The target is an ABC transporter ATPase from Bacteroidota, possibly just one domain of it.

Target sequence: MSWNNLSPSSKVWIYKANRELTASEQDFIRKELDVFIPQWAAHGNSLFGGAEVVENWFVVLAVDESQTMASGCSIDTSVQFMKALGKELNVDFFDRMNVLISDAGEKKQVHFSEIGNHPEAKIYNPLVSTLGEFTSNWLVPVSESQFA

Starting minibinder, 93 residues: NRRLRRRLRRLARTMTPHDERQFNYLVQVVMQDYQYFHPRSEAGRMLKPGGIPSPEENLRILEVLEREDPRQFRRSARFVLRVIARDRRRRRQ

Backbone model:
């Protein structure tokens, strides 16, 4: 489900895999997202949501809360969906201690405490929380970031 | 919570720039995760889009969290302190 119609203020949840996903795994995830997103709801109302699989490593969910706000229950449902995906594919989507950097075009996982050791790289900023930030400030040079 | 507050304040007085980056990252991660389930949390609303608050701002976020949800404060503070203590030990070797 594409997020092209969502406002830049939409909330995003970025799930990094603990390894690069294969093309077939990404196709499977996209098919599962096409089922999940239309059914994703809060308080009996469908959320205005979207999702993308990006950079061969990330699943990103987004919700435009201008109509229906996400609830604790609806967020828990999306977390359980991601856990089920991870179990099916033997992938961990919840490792927040390692981040992804791009070093001379090569993607690498780095422990968060070591980000500053890569001033020449770009980082996929794990702390982005809106779609606007995701579309314009997600992949940034380490040296120009708060992680330097 | 009194012991954990004291440990956080001691950490704040002794942080190197490396410790500060770790502290800031860890607080932002735990609070982003907490906000997933508590979207109207006062502490969660203190998270800044597009930036990482200073160590002082992150300590204030934890202070607000302590009043709002003391149990979550304990989990988050223990996590942050444990990770930083482990990293400091590793770097001394």
């Amino acid at each position: 489900m594409s997020w092209n119609n969502l406002s830049p203020s939409s909330k995003v949840w970025i799930y990094k895999a603990n390894r690069e996903l294969t093309a077939s795994e990404q196709d499977f995830i996209r098919k599962e997202l096409d089922v999940f997103i239309p059914q994703w709801a809060a308080h009996g109302n469908s959320l205005f949501g979207g999702a993308e699989v990006v950079e061969n490593w990330f699943v990103v969910l987004a919700v435009d809360e201008s109509q229906t706000m996400a609830s604790g229950c609806s967020i828990d449902t999306s977390v359980q969906f991601m856990k089920a995906l991870g179990k099916e594919l033997n992938v961990d989507f919840f490792d927040r201690m390692n981040v992804l950097i791009s070093d001379a075009g090569e993607k690498k996982q780095v422990h968060f405490s070591e980000i500053g050791n890569h001033p020449e790289a770009k980082i996929y900023n794990p702390l982005v929380s809106t779609l606007g930030e995701f579309t314009s400030n997600w992949l940034v040079p380490v040296s120009e970031s708060q992680f330097a | 919570n009194r012991r954990l507050r004291r440990r956080l304040r001691r950490l704040a007085r002794t942080m190197t720039p490396h410790d500060e980056r770790q502290f800031n990252y860890l607080v932002q991660v735990v609070m982003q995760d907490y906000q997933y389930f508590h979207p109207r949390s006062e502490a969660g609303r203190m998270l800044k889009p597009g930036g990482i608050p200073s160590p002082e701002e992150n300590l204030r976020i934890l202070e607000v969290l302590e009043r709002e949800d003391p149990r979550q404060f304990r989990r988050s503070a223990r996590f942050v302190l444990r990770v930083i203590a482990r990293d400091r030990r590793r770097r001394r070797q």

Every structure and every effect on binding here is a computer prediction, not a measurement.

Our first trial is Q22P, in helix 2 of the binder, where the glutamine rests against the target's F112 and S113. The swap is predicted to be tolerated, with no real change, so the starting design remains our baseline. Proline touches the same residues, which suggests that the glutamine's amide is not essential here.

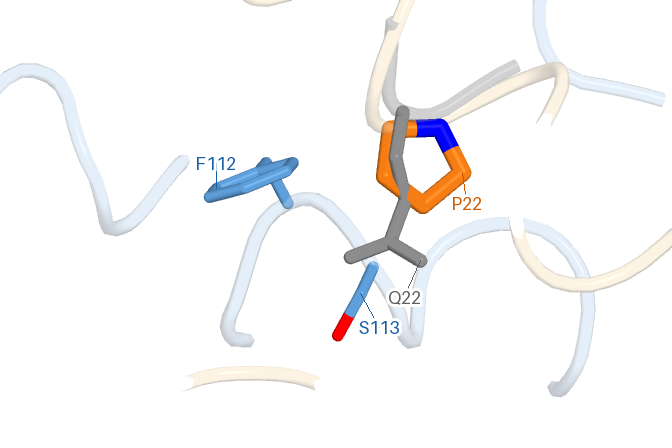
Q22P beside the target's F112 and S113, with the old side chain in gray, the new one in orange and target residues in blue. The close-ups each come from a single predicted structure, whose polar contacts are dashed; only those that persist from model to model count as bonds in the text.

Now take the same glutamine, next to the target's F112 and S113, and make the swap Q22Y. This variant is predicted to bind far more weakly. It cannot be placed on the target with confidence, so we have no new contacts to read. One possibility is that the ring is too bulky for a spot that accepts proline.

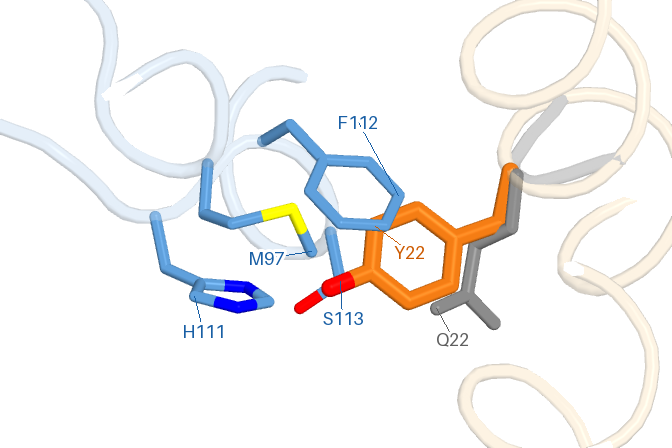
Q22Y laid onto the baseline's pose, with the target's M97, H111, F112 and S113.

Further along helix 2, Q32F replaces a glutamine that hydrogen-bonds to the target's R96 and to the backbone of its L127. We expect a weaker binder from this swap. The phenylalanine lies against L127, and the binder's P39 picks up a contact with the target's I75, but the hydrogen bonds are gone. Nonpolar contact apparently does not make up for them.

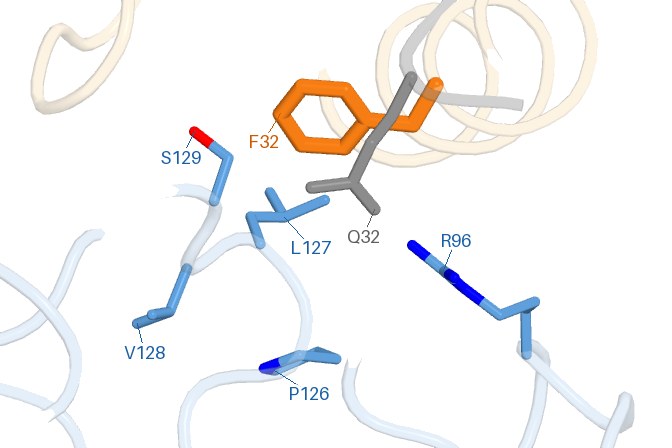
Q32F among the target's R96, P126, L127, V128 and S129.

One helical turn on, we come to Y36R, where the tyrosine touches the target's W13 and I75. The swap is predicted to be advantageous, and it enters the baseline. Arginine keeps those contacts and also reaches the target's Y15, while the binder's P49 now meets the target's T130. A long, positively charged side chain can sit well against aromatic rings, and that may outweigh having the like charge of the target's R96 close by.

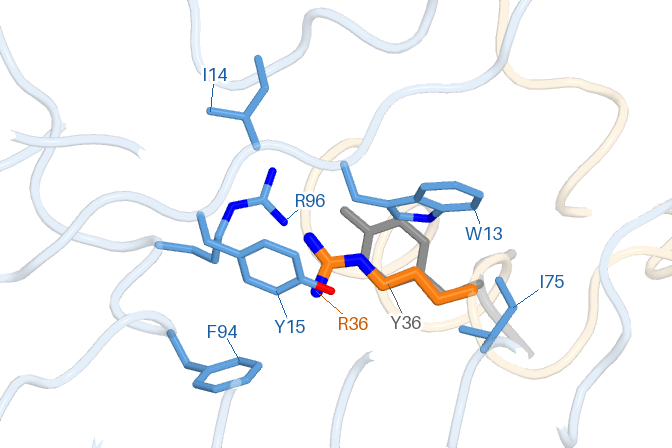
Y36R with the target's W13, I14, Y15, I75, F94 and R96.

With R36 in place, we try R21L, at a helix 2 arginine that leans on the target's F147. The prediction is that this variant binds more weakly. Leucine still touches F147, so the contacts do not explain the loss.

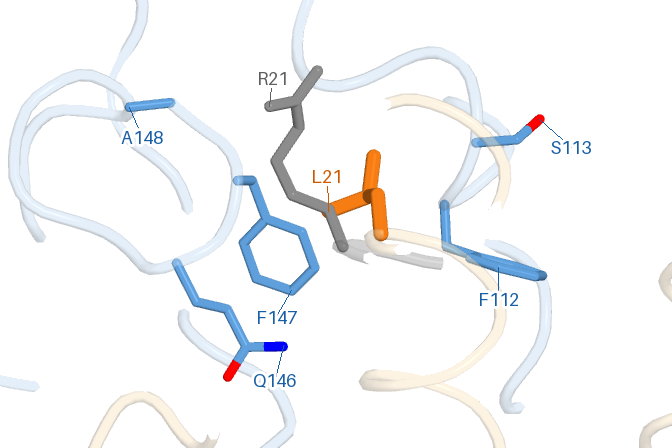
R21L near the target's F112, S113, Q146, F147 and A148.

Over in helix 1, L4Y changes a leucine that has no lasting contact with the target. Predicted binding is essentially unchanged, and the baseline keeps its leucine. The tyrosine makes no lasting contact either, which is probably why the swap matters so little.

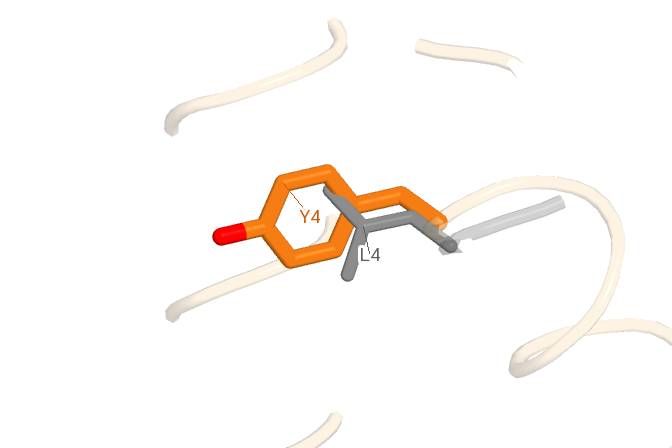
L4Y, with no target residue near enough to draw.

Back in helix 2, consider Y25H. This tyrosine hydrogen-bonds to the backbone of the target's R96 and nestles among its F112, P126, L127 and F147. Histidine is predicted to be damaging. It holds no consistent contact with the target, and the binder adopts a different pose. The smaller, more polar ring probably cannot both fill this hydrophobic site and reach the backbone.

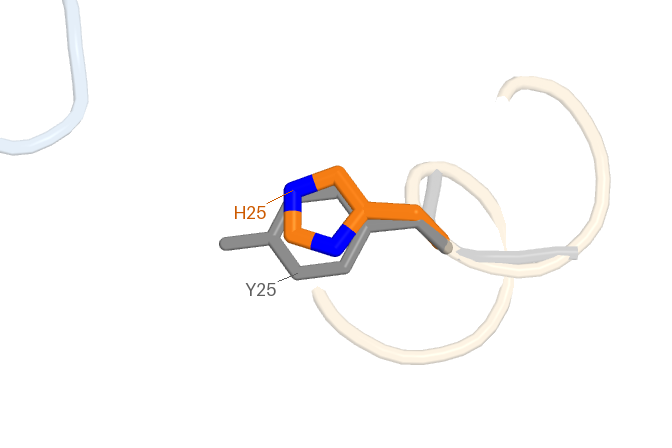
Y25H, with the old binder laid onto the new pose and no target residue near enough to draw.

Y25Q takes that same tyrosine, with its backbone hydrogen bond and hydrophobic neighbors, and substitutes a flexible amide. The result is expected to be a much weaker binder. Again the pose changes, and the new residue finds no stable partner. Being able to form hydrogen bonds seems not to be enough at this position.

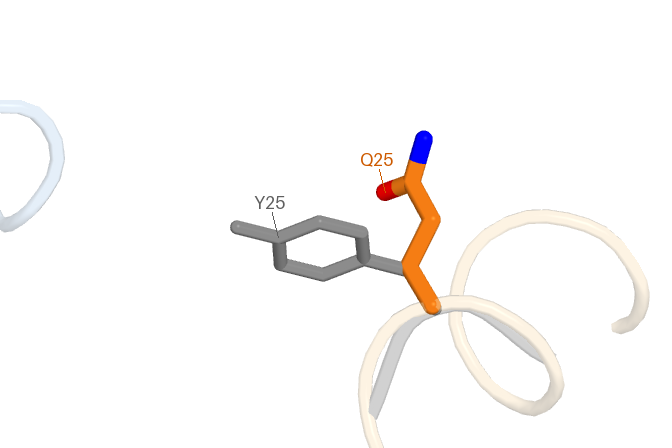
Y25Q, with the old binder superimposed on the new pose and no target residue within drawing range.

What about Y25A, which leaves a methyl group where the ring met the target's F112, P126, L127 and F147? This swap is predicted to be severely damaging. The binder shifts, leaving the alanine against the target's Q146 and F147. The binder's V29 gains contacts with the target's F112, L127 and F147, while its R21 loses F147 and its Q22 loses the target's F112 and S113. It looks as though the helix slides to cover the vacated site and gives up other contacts in doing so.

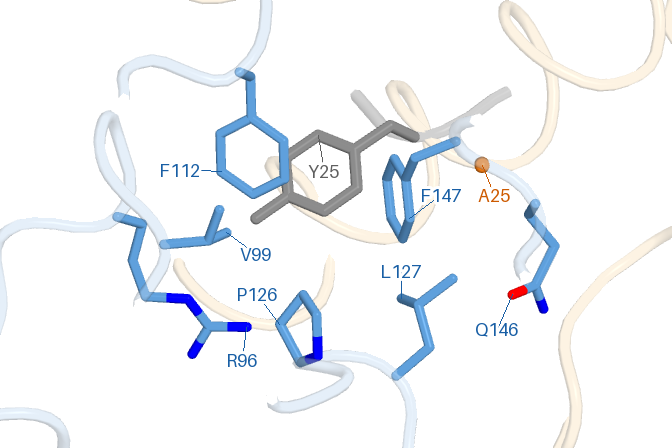
Y25A with the target's R96, V99, F112, P126, L127, Q146 and F147.

Let's move to a binder loop for G51Y, where the glycine has no persistent contact with the target. The variant is predicted to bind more tightly, so the baseline now carries Y36R/G51Y. Yet the tyrosine has no persistent contact either, which leaves the gain unexplained. Replacing glycine may restrict the loop's motion, but that is only a guess.

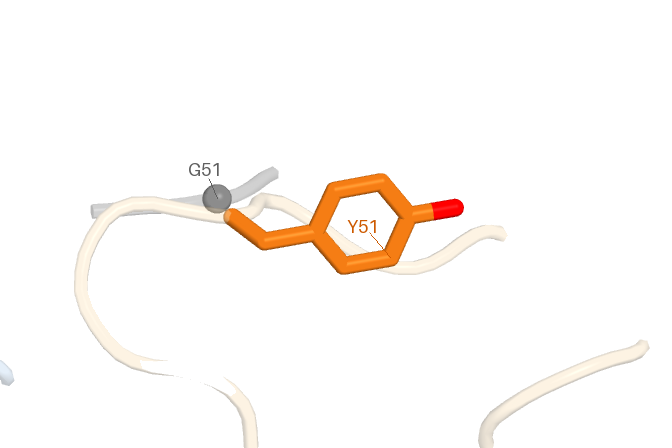
G51Y, with no target residue close enough to show.

Next door is G50L, at a glycine whose backbone hydrogen-bonds to the target's E133. Here a weaker binder is expected. Leucine touches the target's E133 and N137, but the hydrogen bond disappears, as does the contact between the binder's P49 and the target's T130. Glycine may allow a backbone shape, or a close approach, that leucine does not.

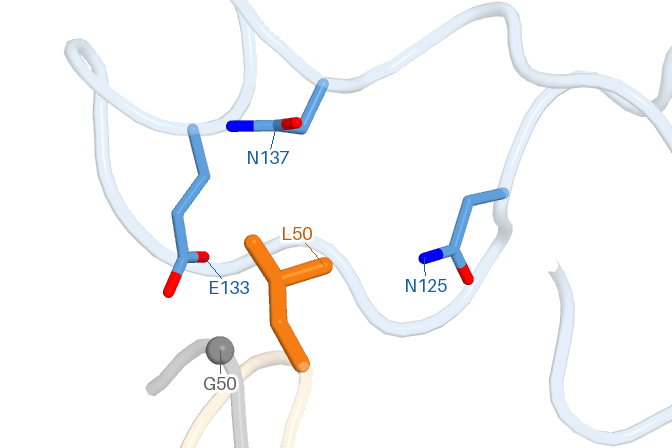
G50L beside the target's N125, E133 and N137.

D33R reverses a charge in helix 2, where the aspartate forms a salt bridge with the target's R96. The predicted effect is highly damaging. The binder sits differently, with the new arginine against the target's M97 and F112. The likely cause is that attraction to R96 would turn into repulsion in the original arrangement.

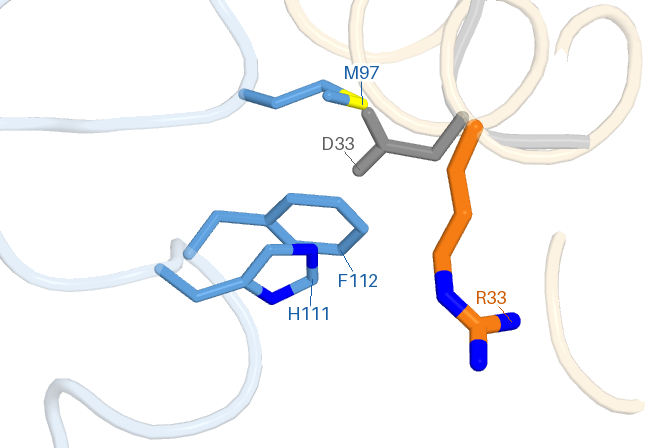
D33R, with the old binder laid onto the new pose, near the target's M97, H111 and F112.

In helix 5, D87K reverses the charge of an aspartate that only grazes the target's S113. This variant is predicted to bind more weakly. The lysine does lie against S113 and even hydrogen-bonds to it, so the contacts do not account for the outcome. An added hydrogen bond is no guarantee of a better design.

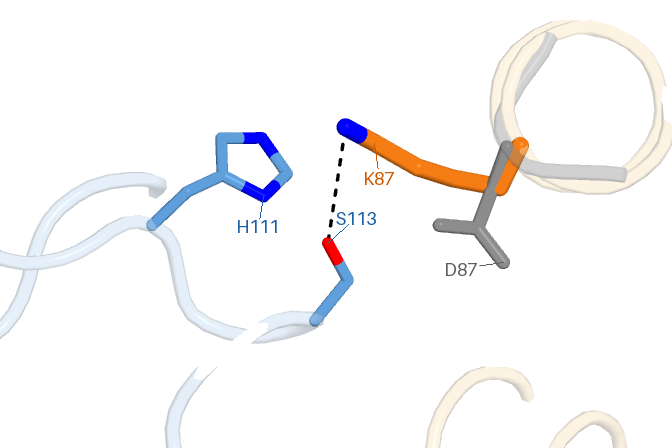
D87K with the target's H111 and S113.

Q22N shortens the helix 2 glutamine that touches the target's F112 and S113 by one methylene group. We expect a stronger binder, and the baseline becomes Q22N/Y36R/G51Y. Asparagine has the same partners, so no new contact explains the gain. With proline tolerated and tyrosine predicted to be very damaging, a reasonable reading is that space is limited and a compact amide fits it well.

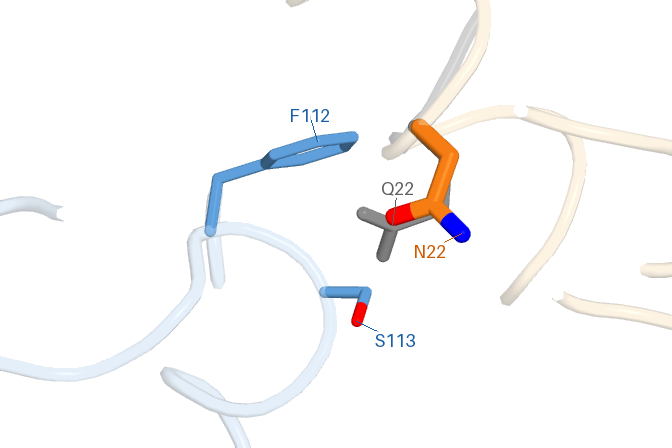
Q22N next to the target's F112 and S113.

Returning to the loop, I52G removes a side chain that rests on the target's Q146. The swap is predicted to be damaging. Glycine only brushes Q146, and the binder's P49 loses touch with the target's T130. A side chain here probably supplies contact and helps hold the loop in place.

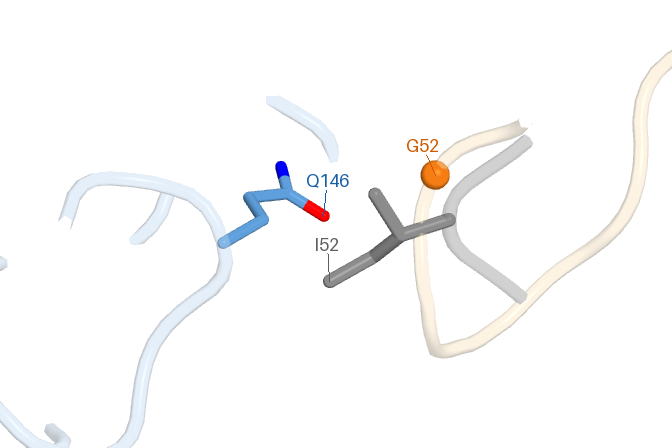
I52G beside the target's Q146.

In helix 2, L26R replaces a leucine lying against the target's M97 and F112. The design is predicted to bind much more weakly. It takes up another pose, in which the arginine hydrogen-bonds to the backbone of the target's Q146 and touches its F147. Presumably the greasy surface of methionine and phenylalanine is a poor place to bury a charge.

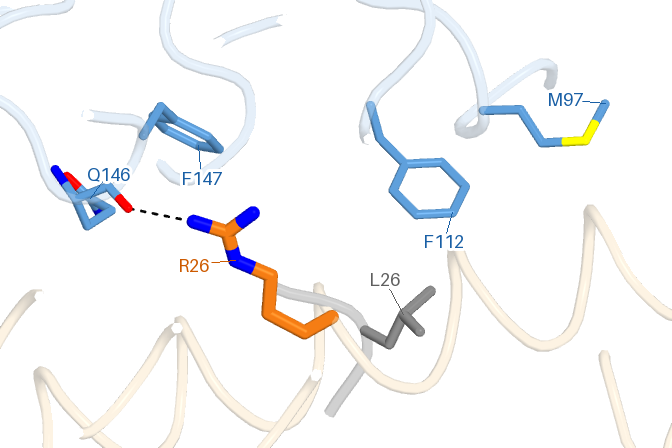
L26R with the target's M97, F112, Q146 and F147.

Y25T puts a short, branched alcohol in place of the tyrosine that bonds to the target's R96 backbone and contacts its F112, P126, L127 and F147. A far weaker binder is expected, and no reliable placement on the target emerges. Threonine has a hydroxyl but lacks the ring and the reach. Like histidine, glutamine and alanine, it suggests that this site needs those features together.

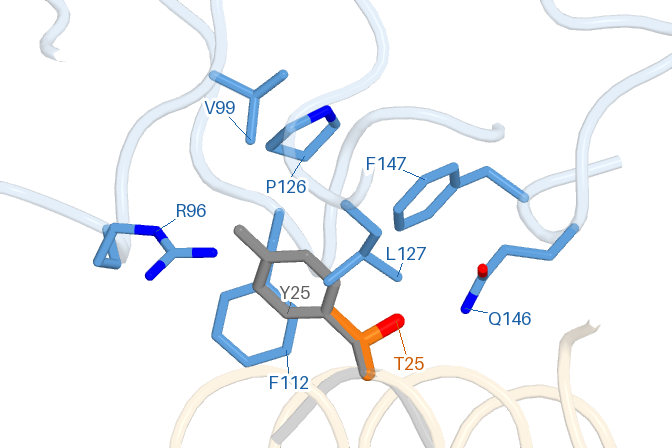
Y25T laid onto the baseline's pose, with the target's R96, V99, F112, P126, L127, Q146 and F147.

I52Q exchanges the loop isoleucine, which touches the target's Q146, for a polar residue. The swap is predicted to be tolerated, with binding about level, and the baseline keeps isoleucine. Glutamine maintains the contact with Q146. Set beside the glycine result, this suggests that having a side chain here matters more than its being hydrophobic.

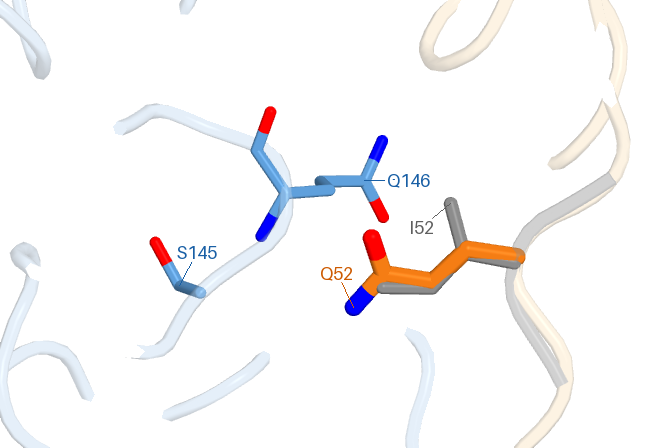
I52Q with the target's S145 and Q146.

The best design overall is therefore Q22N/Y36R/G51Y. It is predicted to bind far more tightly than the starting design, and its interface is modelled with confidence.

Final sequence: NRRLRRRLRRLARTMTPHDERNFNYLVQVVMQDYQRFHPRSEAGRMLKPGYIPSPEENLRILEVLEREDPRQFRRSARFVLRVIARDRRRRRQ

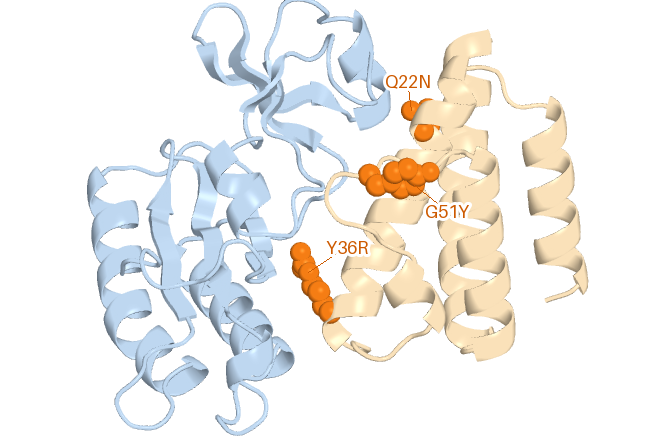
The whole final complex, with the target in pale blue, the binder in pale orange and the side chains of Q22N/Y36R/G51Y as orange spheres.

So what does this target want from a binder? The predictions favor an interface carried by helix 2. At binder position 25 they favor tyrosine, with its ring among the target's F112, P126, L127 and F147 and a hydrogen bond to the backbone of the target's R96. Beside it, they favor a hydrophobic residue such as L26 against the target's M97 and F112. They also favor polar partners for the target's R96: an acid at binder position 33 for the salt bridge, and glutamine at 32, which also bonds to the target's L127 backbone.

Around that core, the predictions favor a compact asparagine at binder position 22 and arginine at 36, against the target's W13 and I75. In the binder's loop they favor glycine at 50, tyrosine over glycine at 51 for reasons that remain unclear, and a side chain at 52 long enough to meet the target's Q146. The binder's Q28, V29, F37, F79 and V83 also touch the target, but no trial tests them.

The swaps to avoid most, by these predictions, are a smaller residue at binder position 25, a positive charge at 26 or 33, and a bulky ring at 22. Less severe, but still unfavorable, are phenylalanine at 32, leucine at 21 or 50, glycine at 52 and lysine at 87.